Mutational analysis of a nanobody designed against a head-to-tail stopper

The target was the head-to-tail stopper from Corynebacterium, with the sequence: MIWQTPLRVVKAGREPDPYNPKGGKLTLDPDNGATLQDEEFLVECQPVELAEDTAAGTRVHTRTSWQVITRPGAHIDGLDATDGVLVDGIDGVLEIVGEIGRVNHDRLGHDEFTVTRWEG

The starting nanobody, numbered sequentially rather than by an antibody scheme, was: QVQLQESGGGLVQAGGSLRLSCAASGSTSSIGNMGWYRQAPGKQRELVAVITDYGALYADSVKGRFTISRDNAKNTVYLQMDSLRPEDTAVYYCNARLRSPYPESYWGQGTQVTVSS

In silico complex, binder last:
């Protein structure tokens, strides 16, 4: 059963910056303006691994991540790579890694992106 | 293995308040997010509120009226529901998600909330 995992967008907020109110750091913290969108998307969501190097050049640990793919013909309009998601069955708020792949096609277009746990 | 038990549902008139509780037992140390979902007859289940390590997130339809909170010493999550409306009528389900790389969550049996006009 594919494309059955519920997902909701968490729109990024901004941390307070009294000297630059429109330039505050983007955040997924609900106390700093991150908000949950009501619209639910049904996606395919599969674990993947992202390799990370240390400052010493030693490969230490892979970071658990998930590849998200929307249904053919479905897009998550307005999703920005600085936003996050809640995915049914997965703990935490997930942040987007890298860019959102947007495949535009009349019937087969979709969005795809990689997410990992946001850790504050 | 985690077991969830909801309580606090019932019949209330519009504008009233209810407080739902969800007690977790079993292997509770691996629990991450906890939350409340609801399902009205003939509708799909919808997320109401979730509490994470970094705070609470709410569906727009309940924001400002409902408050989710957690007492980690009691392994219990609460949903304070104020200014209730007839459209809040539903079975409310508690959900707990595990801190696992694989999707895994547990559900309670549900508690009925009925809001009369």
């Amino acid at each position: 059963m594919i494309w059955q995992t519920p997902l909701r967008v968490v729109k990024a907020g901004r941390e307070p910056d009294p000297y630059n109110p429109k330039g505050g750091k983007l955040t997924l913290d609900p106390d700093n303006g991150a908000t949950l969108q009501d619209e639910e998307f049904l996606v395919e969501c599969q674990p993947v691994e992202l390799a990370e190097d240390t400052a010493a050049g030693t490969r230490v640990h892979t970071r658990t991540s998930w590849q998200v793919i929307t249904r053919p013909g479905a897009h998550i309009d307005g999703l920005d790579a600085t936003d996050g998601v809640l995915v049914d069955g997965i703990d935490g708020v997930l942040e987007i890694v890298g860019e959102i792949g947007r495949v535009n096609h009349d019937r087969l277009g979709h969005d795809e992106f990689t997410v990992t746990r946001w850790e504050g | 293995q985690v077991q969830l038990q909801e309580s606090g549902g019932g019949l209330v008139q519009a504008g009233g308040s209810l407080r739902l509780s969800c007690a977790a037992s079993g292997s509770t140390s691996s629990i991450g997010n906890m939350g409340w979902y609801r399902q009205a007859p003939g509708k799909q289940r919808e997320l109401v509120a979730v509490i994470t390590d970094y705070g609470a997130l709410y569906a727009d339809s309940v924001k400002g009226r409902f408050t989710i909170s957690r007492d980690n010493a009691k392994n219990t999550v609460y949903l304070q529901m104020d200014s209730l409306r007839p459209e809040d009528t539903a079975v409310y389900y508690c959900n707990a998600r595990l801190r696992s790389p694989y999707p895994e969550s547990y559900w309670g049996q549900g508690t009925q909330v009925t809001v009369s006009s």

All structures and binding outcomes described here were computed predictions, not measurements.

The N33H+R97Y mutant was predicted to engage the target far less strongly than the starting design. In the binder's CDR1, N33 had hydrogen-bonded to target loop residues D91 and G92, while R97 in CDR3 had formed a salt bridge with target D88. The mutant could not be placed reliably, and the loss could not be assigned to either mutation.

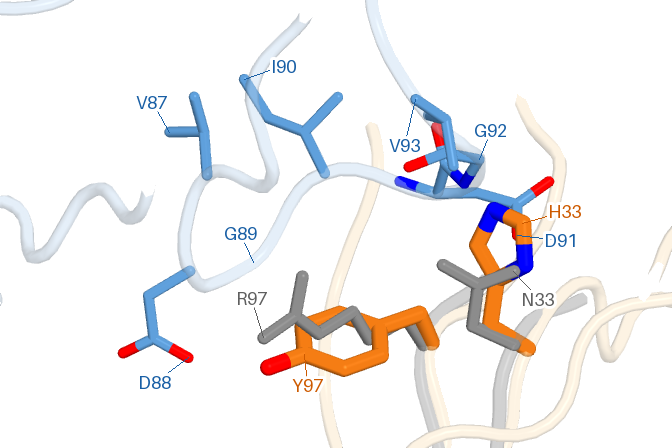
N33H+R97Y overlaid on the earlier pose beside target V87 to V93, with old side chains gray, new ones orange and target residues blue. Here and below, any dashes link polar atoms that lie close in one sampled model; the discussion ignores those that don't recur across predictions.

Introducing L57T would, by the prediction, have severely compromised binding. This CDR2 leucine had rested against target P30, T35 and L36. No dependable pose emerged with threonine, which was perhaps too short and polar for that largely hydrophobic patch.

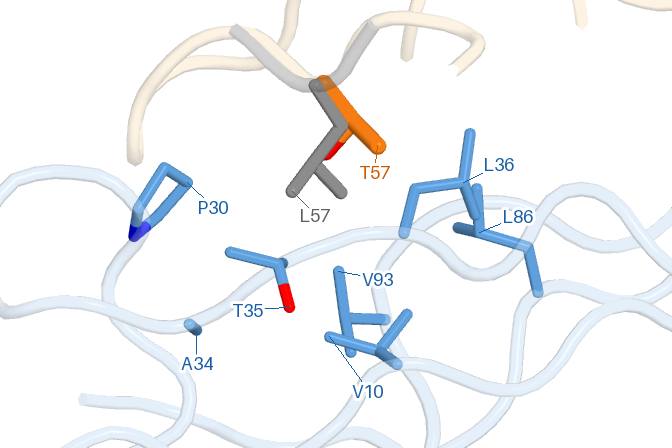
L57T overlaid on the earlier pose near target P30, T35 and L36.

Next came D53Q, which helped predicted binding and became the running best. The CDR2 aspartate had made no lasting contact, whereas glutamine lay against target G92 and V93 and hydrogen-bonded to the V93 backbone. Binder T52 and Y54 also gained contact with V93, although binder N33 lost its hold on G92. A longer, neutral side chain plausibly suited this acidic loop better.

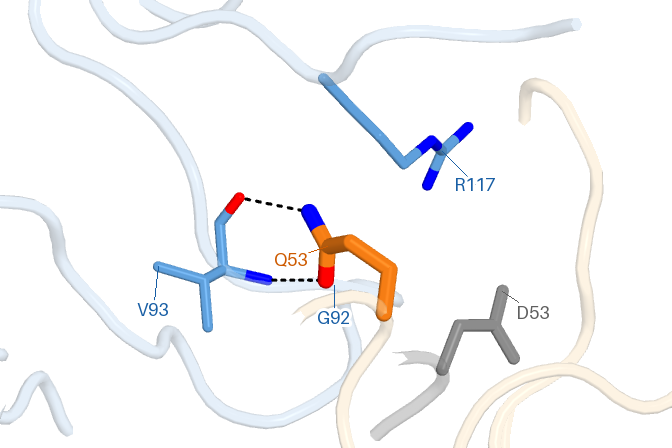
D53Q with target G92, V93 and R117.

Scoring Y54T suggested much poorer binding than that of the running best. The CDR2 tyrosine had contacted target L28 and V93 and hydrogen-bonded to target E95. Threonine probably lacked the reach to do likewise, though no trustworthy pose was available to show this.

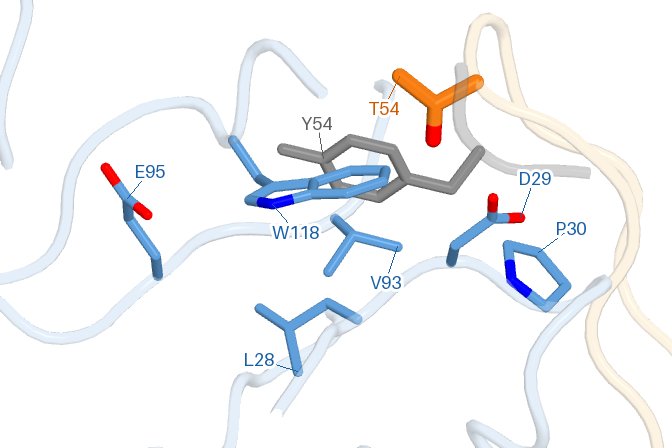
Y54T with target L28, V93, E95 and W118.

N33L+L57P was flagged as probably far looser than the running best, and its placement was uncertain. Binder N33 had made a backbone hydrogen bond with target D91, and L57 had covered target V10, P30, T35 and L36. Proline may have distorted CDR2, or leucine may have fitted poorly beside the charged D91.

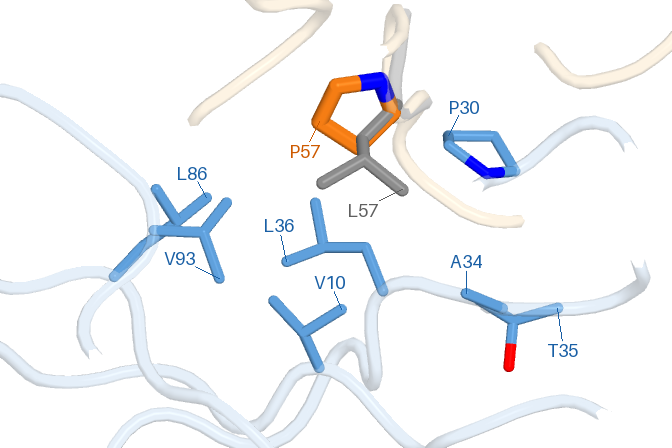
L57P overlaid on the earlier pose near target V10, P30 and L36.

The R97Y mutant was predicted to engage the target about as strongly as the running best, and was not kept. Like arginine, tyrosine lay along target D88 to D91, but it replaced the salt bridge to D88 with a hydrogen bond. The positive charge thus seemed dispensable, which pointed to N33H as the likelier liability in the first mutant, although the backgrounds differed.

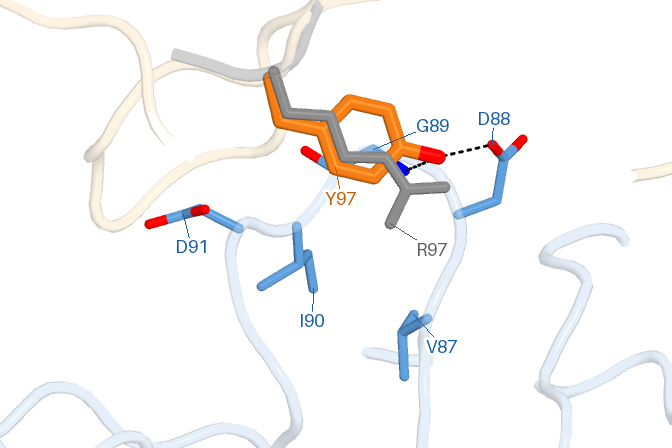
R97Y with target V87 to D91.

With L57F+R97N, binding would probably have improved, and this mutant became the running best. Phenylalanine kept the leucine's contacts and added target A34, consistent with a larger hydrophobic group filling the patch more fully. Asparagine gave up the salt bridge but stayed against target G89 and I90, still hydrogen-bonded to the I90 backbone. Neither mutation was tested alone, so neither could claim the gain.

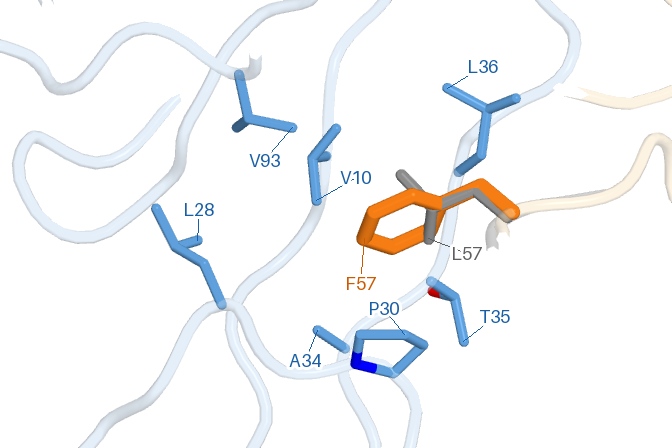
L57F with target V10, P30, A34, T35 and L36.

Next came Y54R+A56G+S105Q, which aided predicted binding and was carried forward as the running best. Binder position 54 left target L28, V93 and E95 for W118 and the E119 backbone, where the acidic chain end may have suited arginine. G56 in CDR2, like the alanine, only grazed target P30, while Q105 in CDR3 settled against target G89, which serine had scarcely reached. Binder F57 gained contact with target V93 as Q53 lost its contacts there. The individual contributions remained unresolved.

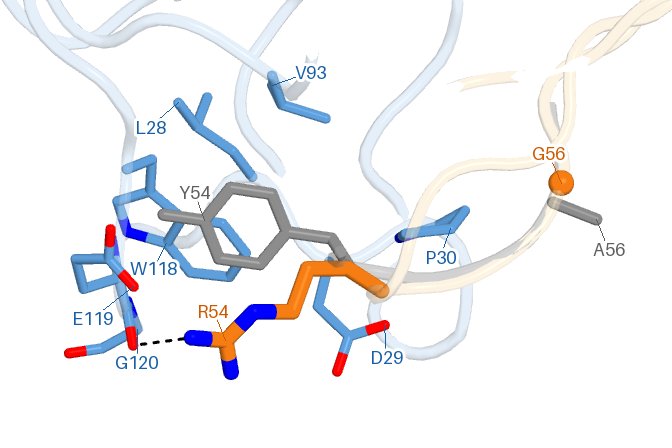
Y54R+A56G with target L28, P30, V93, W118 and E119.

Evaluation of G56V suggested poorer binding. Valine, like glycine, merely brushed target P30. Elsewhere, binder F57 lost contact with target A34 and binder Q105 gained contact with target D88. The branched side chain may have disturbed CDR2, but its own contacts did not explain the decline.

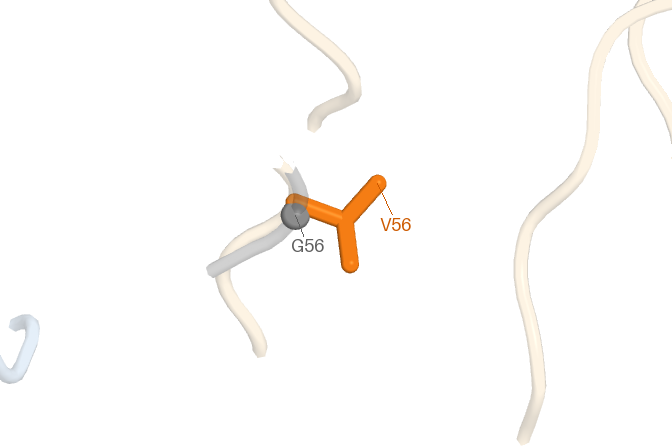
G56V, with no target residue close enough to be drawn.

T52F+R54Q registered as probably much looser than the running best and gave no credible pose. In CDR2, T52 had sat against target V93, and R54 against target W118. Phenylalanine may have crowded its site, or glutamine may have lacked the arginine's reach and charge.

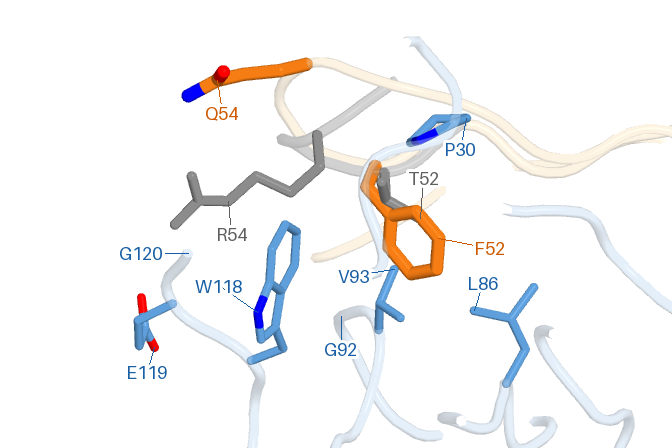
T52F+R54Q overlaid on the earlier pose near target V93, W118 and E119.

The T52S+G55E mutant was computed to engage the target far less strongly than the running best, and could not be positioned with confidence. Serine removed a methyl group from a residue touching target V93. Glutamate added bulk and negative charge where binder G55 had skimmed target P30, next to the acidic D29. Either could have been responsible.

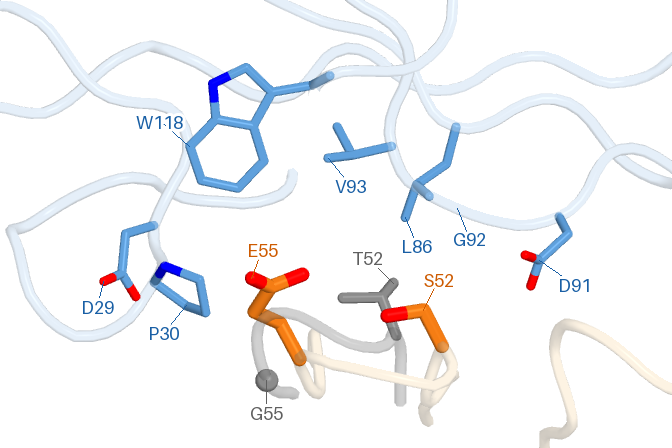
T52S+G55E with target D29, P30 and V93.

Making L98F would probably have left binding much the same, and the running best stood. This CDR3 leucine had only fringed target G89, I90 and D91, and phenylalanine remained similarly peripheral, so the larger ring apparently had little to grip.

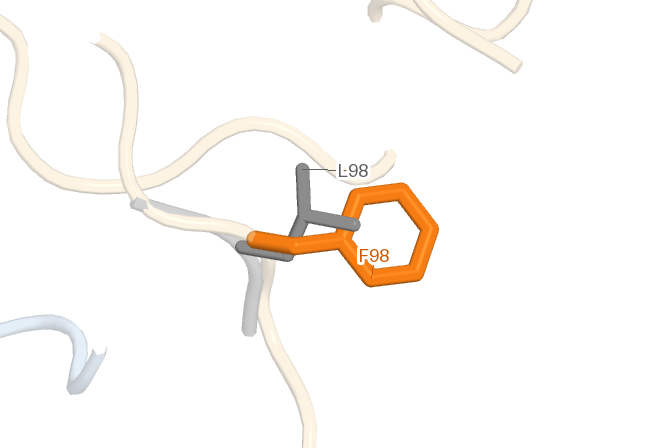
L98F, with no target residue near enough to be shown.

Next came N33G, which greatly hurt predicted binding. Asparagine had nestled against target D91 and G92 and hydrogen-bonded to them, whereas glycine held no stable contact. The pose shifted, separating binder T52 from target V93 and breaking the salt bridge between binder R99 and target D91. This single mutation implied that N33 helped hold the binder in register on the loop.

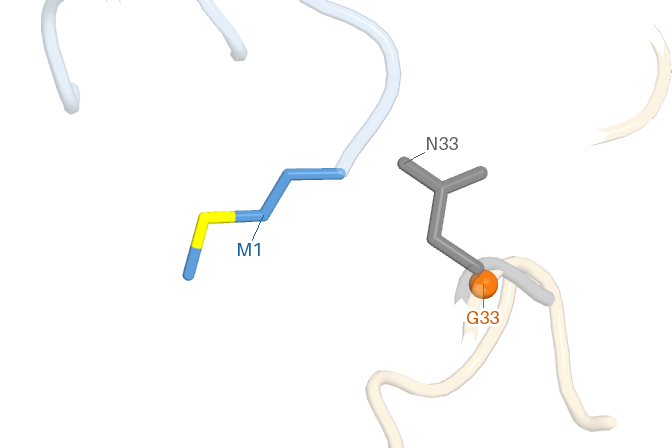
N33G with target M1, the old binder overlaid on the new pose.

Scoring N33Y+N97G pointed to much poorer binding, with no reliable pose. Tyrosine may have been too bulky for the site beside target D91 and G92. Glycine, meanwhile, replaced an asparagine that had hydrogen-bonded to the backbone of target G89 and I90, so the grip on this loop may have suffered from either side.

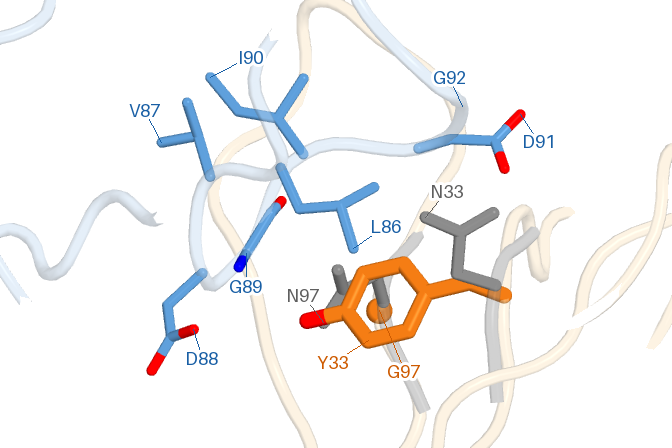
N33Y+N97G overlaid on the earlier pose beside target L86 to G92.

Q105N was flagged as likely to be far looser than the running best. Shorter by one methylene group, asparagine hardly reached target G89. Binder N97 also lost its hydrogen bonds to target G89 and I90, and binder N33 its packing against target G92, suggesting that the glutamine's length supported other contacts along the loop.

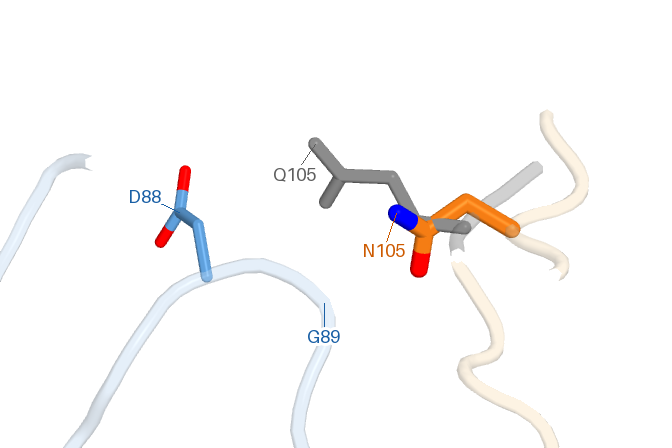
Q105N with target D88 and G89.

The G32R+N33S mutant was expected to engage the target far less strongly than the running best, and no convincing complex was obtained. In CDR1, G32 had lain at the edge of target D91. Arginine might have paired with that acid, but may have lacked room, and serine may have been too short to reproduce the contacts of N33.

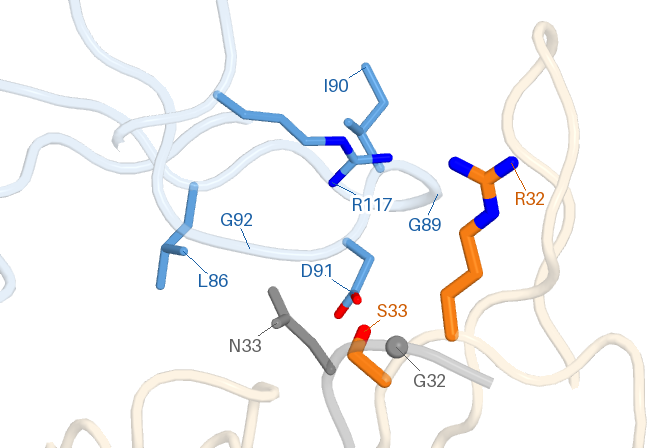
G32R+N33S with target G89, I90, D91, G92 and R117.

The best design overall carried D53Q+Y54R+A56G+L57F+R97N+S105Q and was predicted to bind far better than the starting nanobody, through a confidently modelled interface.

Its sequence was: QVQLQESGGGLVQAGGSLRLSCAASGSTSSIGNMGWYRQAPGKQRELVAVITQRGGFYADSVKGRFTISRDNAKNTVYLQMDSLRPEDTAVYYCNANLRSPYPEQYWGQGTQVTVSS

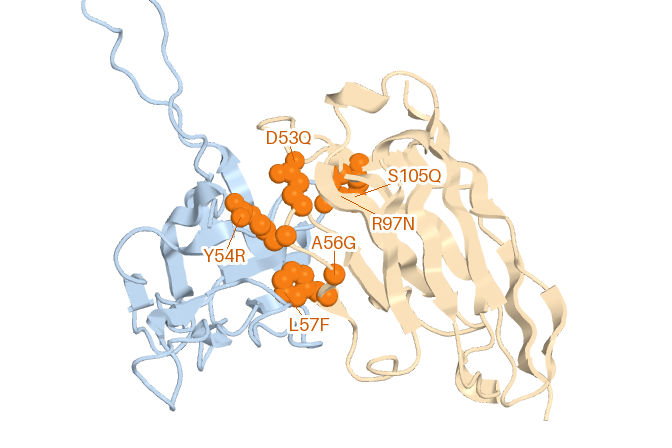
The final complex, with the target pale blue, the binder pale orange and side chains that differ from the start as orange spheres.

Taken together, the predictions favored a binder that followed the target's acidic D88 to V93 loop, largely through hydrogen bonds to its backbone. On the binder, this meant asparagine at 33, glutamine rather than aspartate at 53, glutamine rather than asparagine at 105, and a hydrogen-bonding residue at 97 that did not need a charge. Binder T52 against target V93 and binder R99 paired with target D91 completed this surface, though neither was tested alone. The favored CDR2 also placed a large hydrophobic residue at 57 on target V10, P30, A34 and L36, and a long side chain at 54, with arginine reaching target W118 and E119.

The predictions disfavored threonine at binder position 54 or 57, valine at 56, and every mutant that replaced N33. Mutations at binder positions 32, 52 and 55 also fared badly, but only in combination, which made them weaker grounds for caution.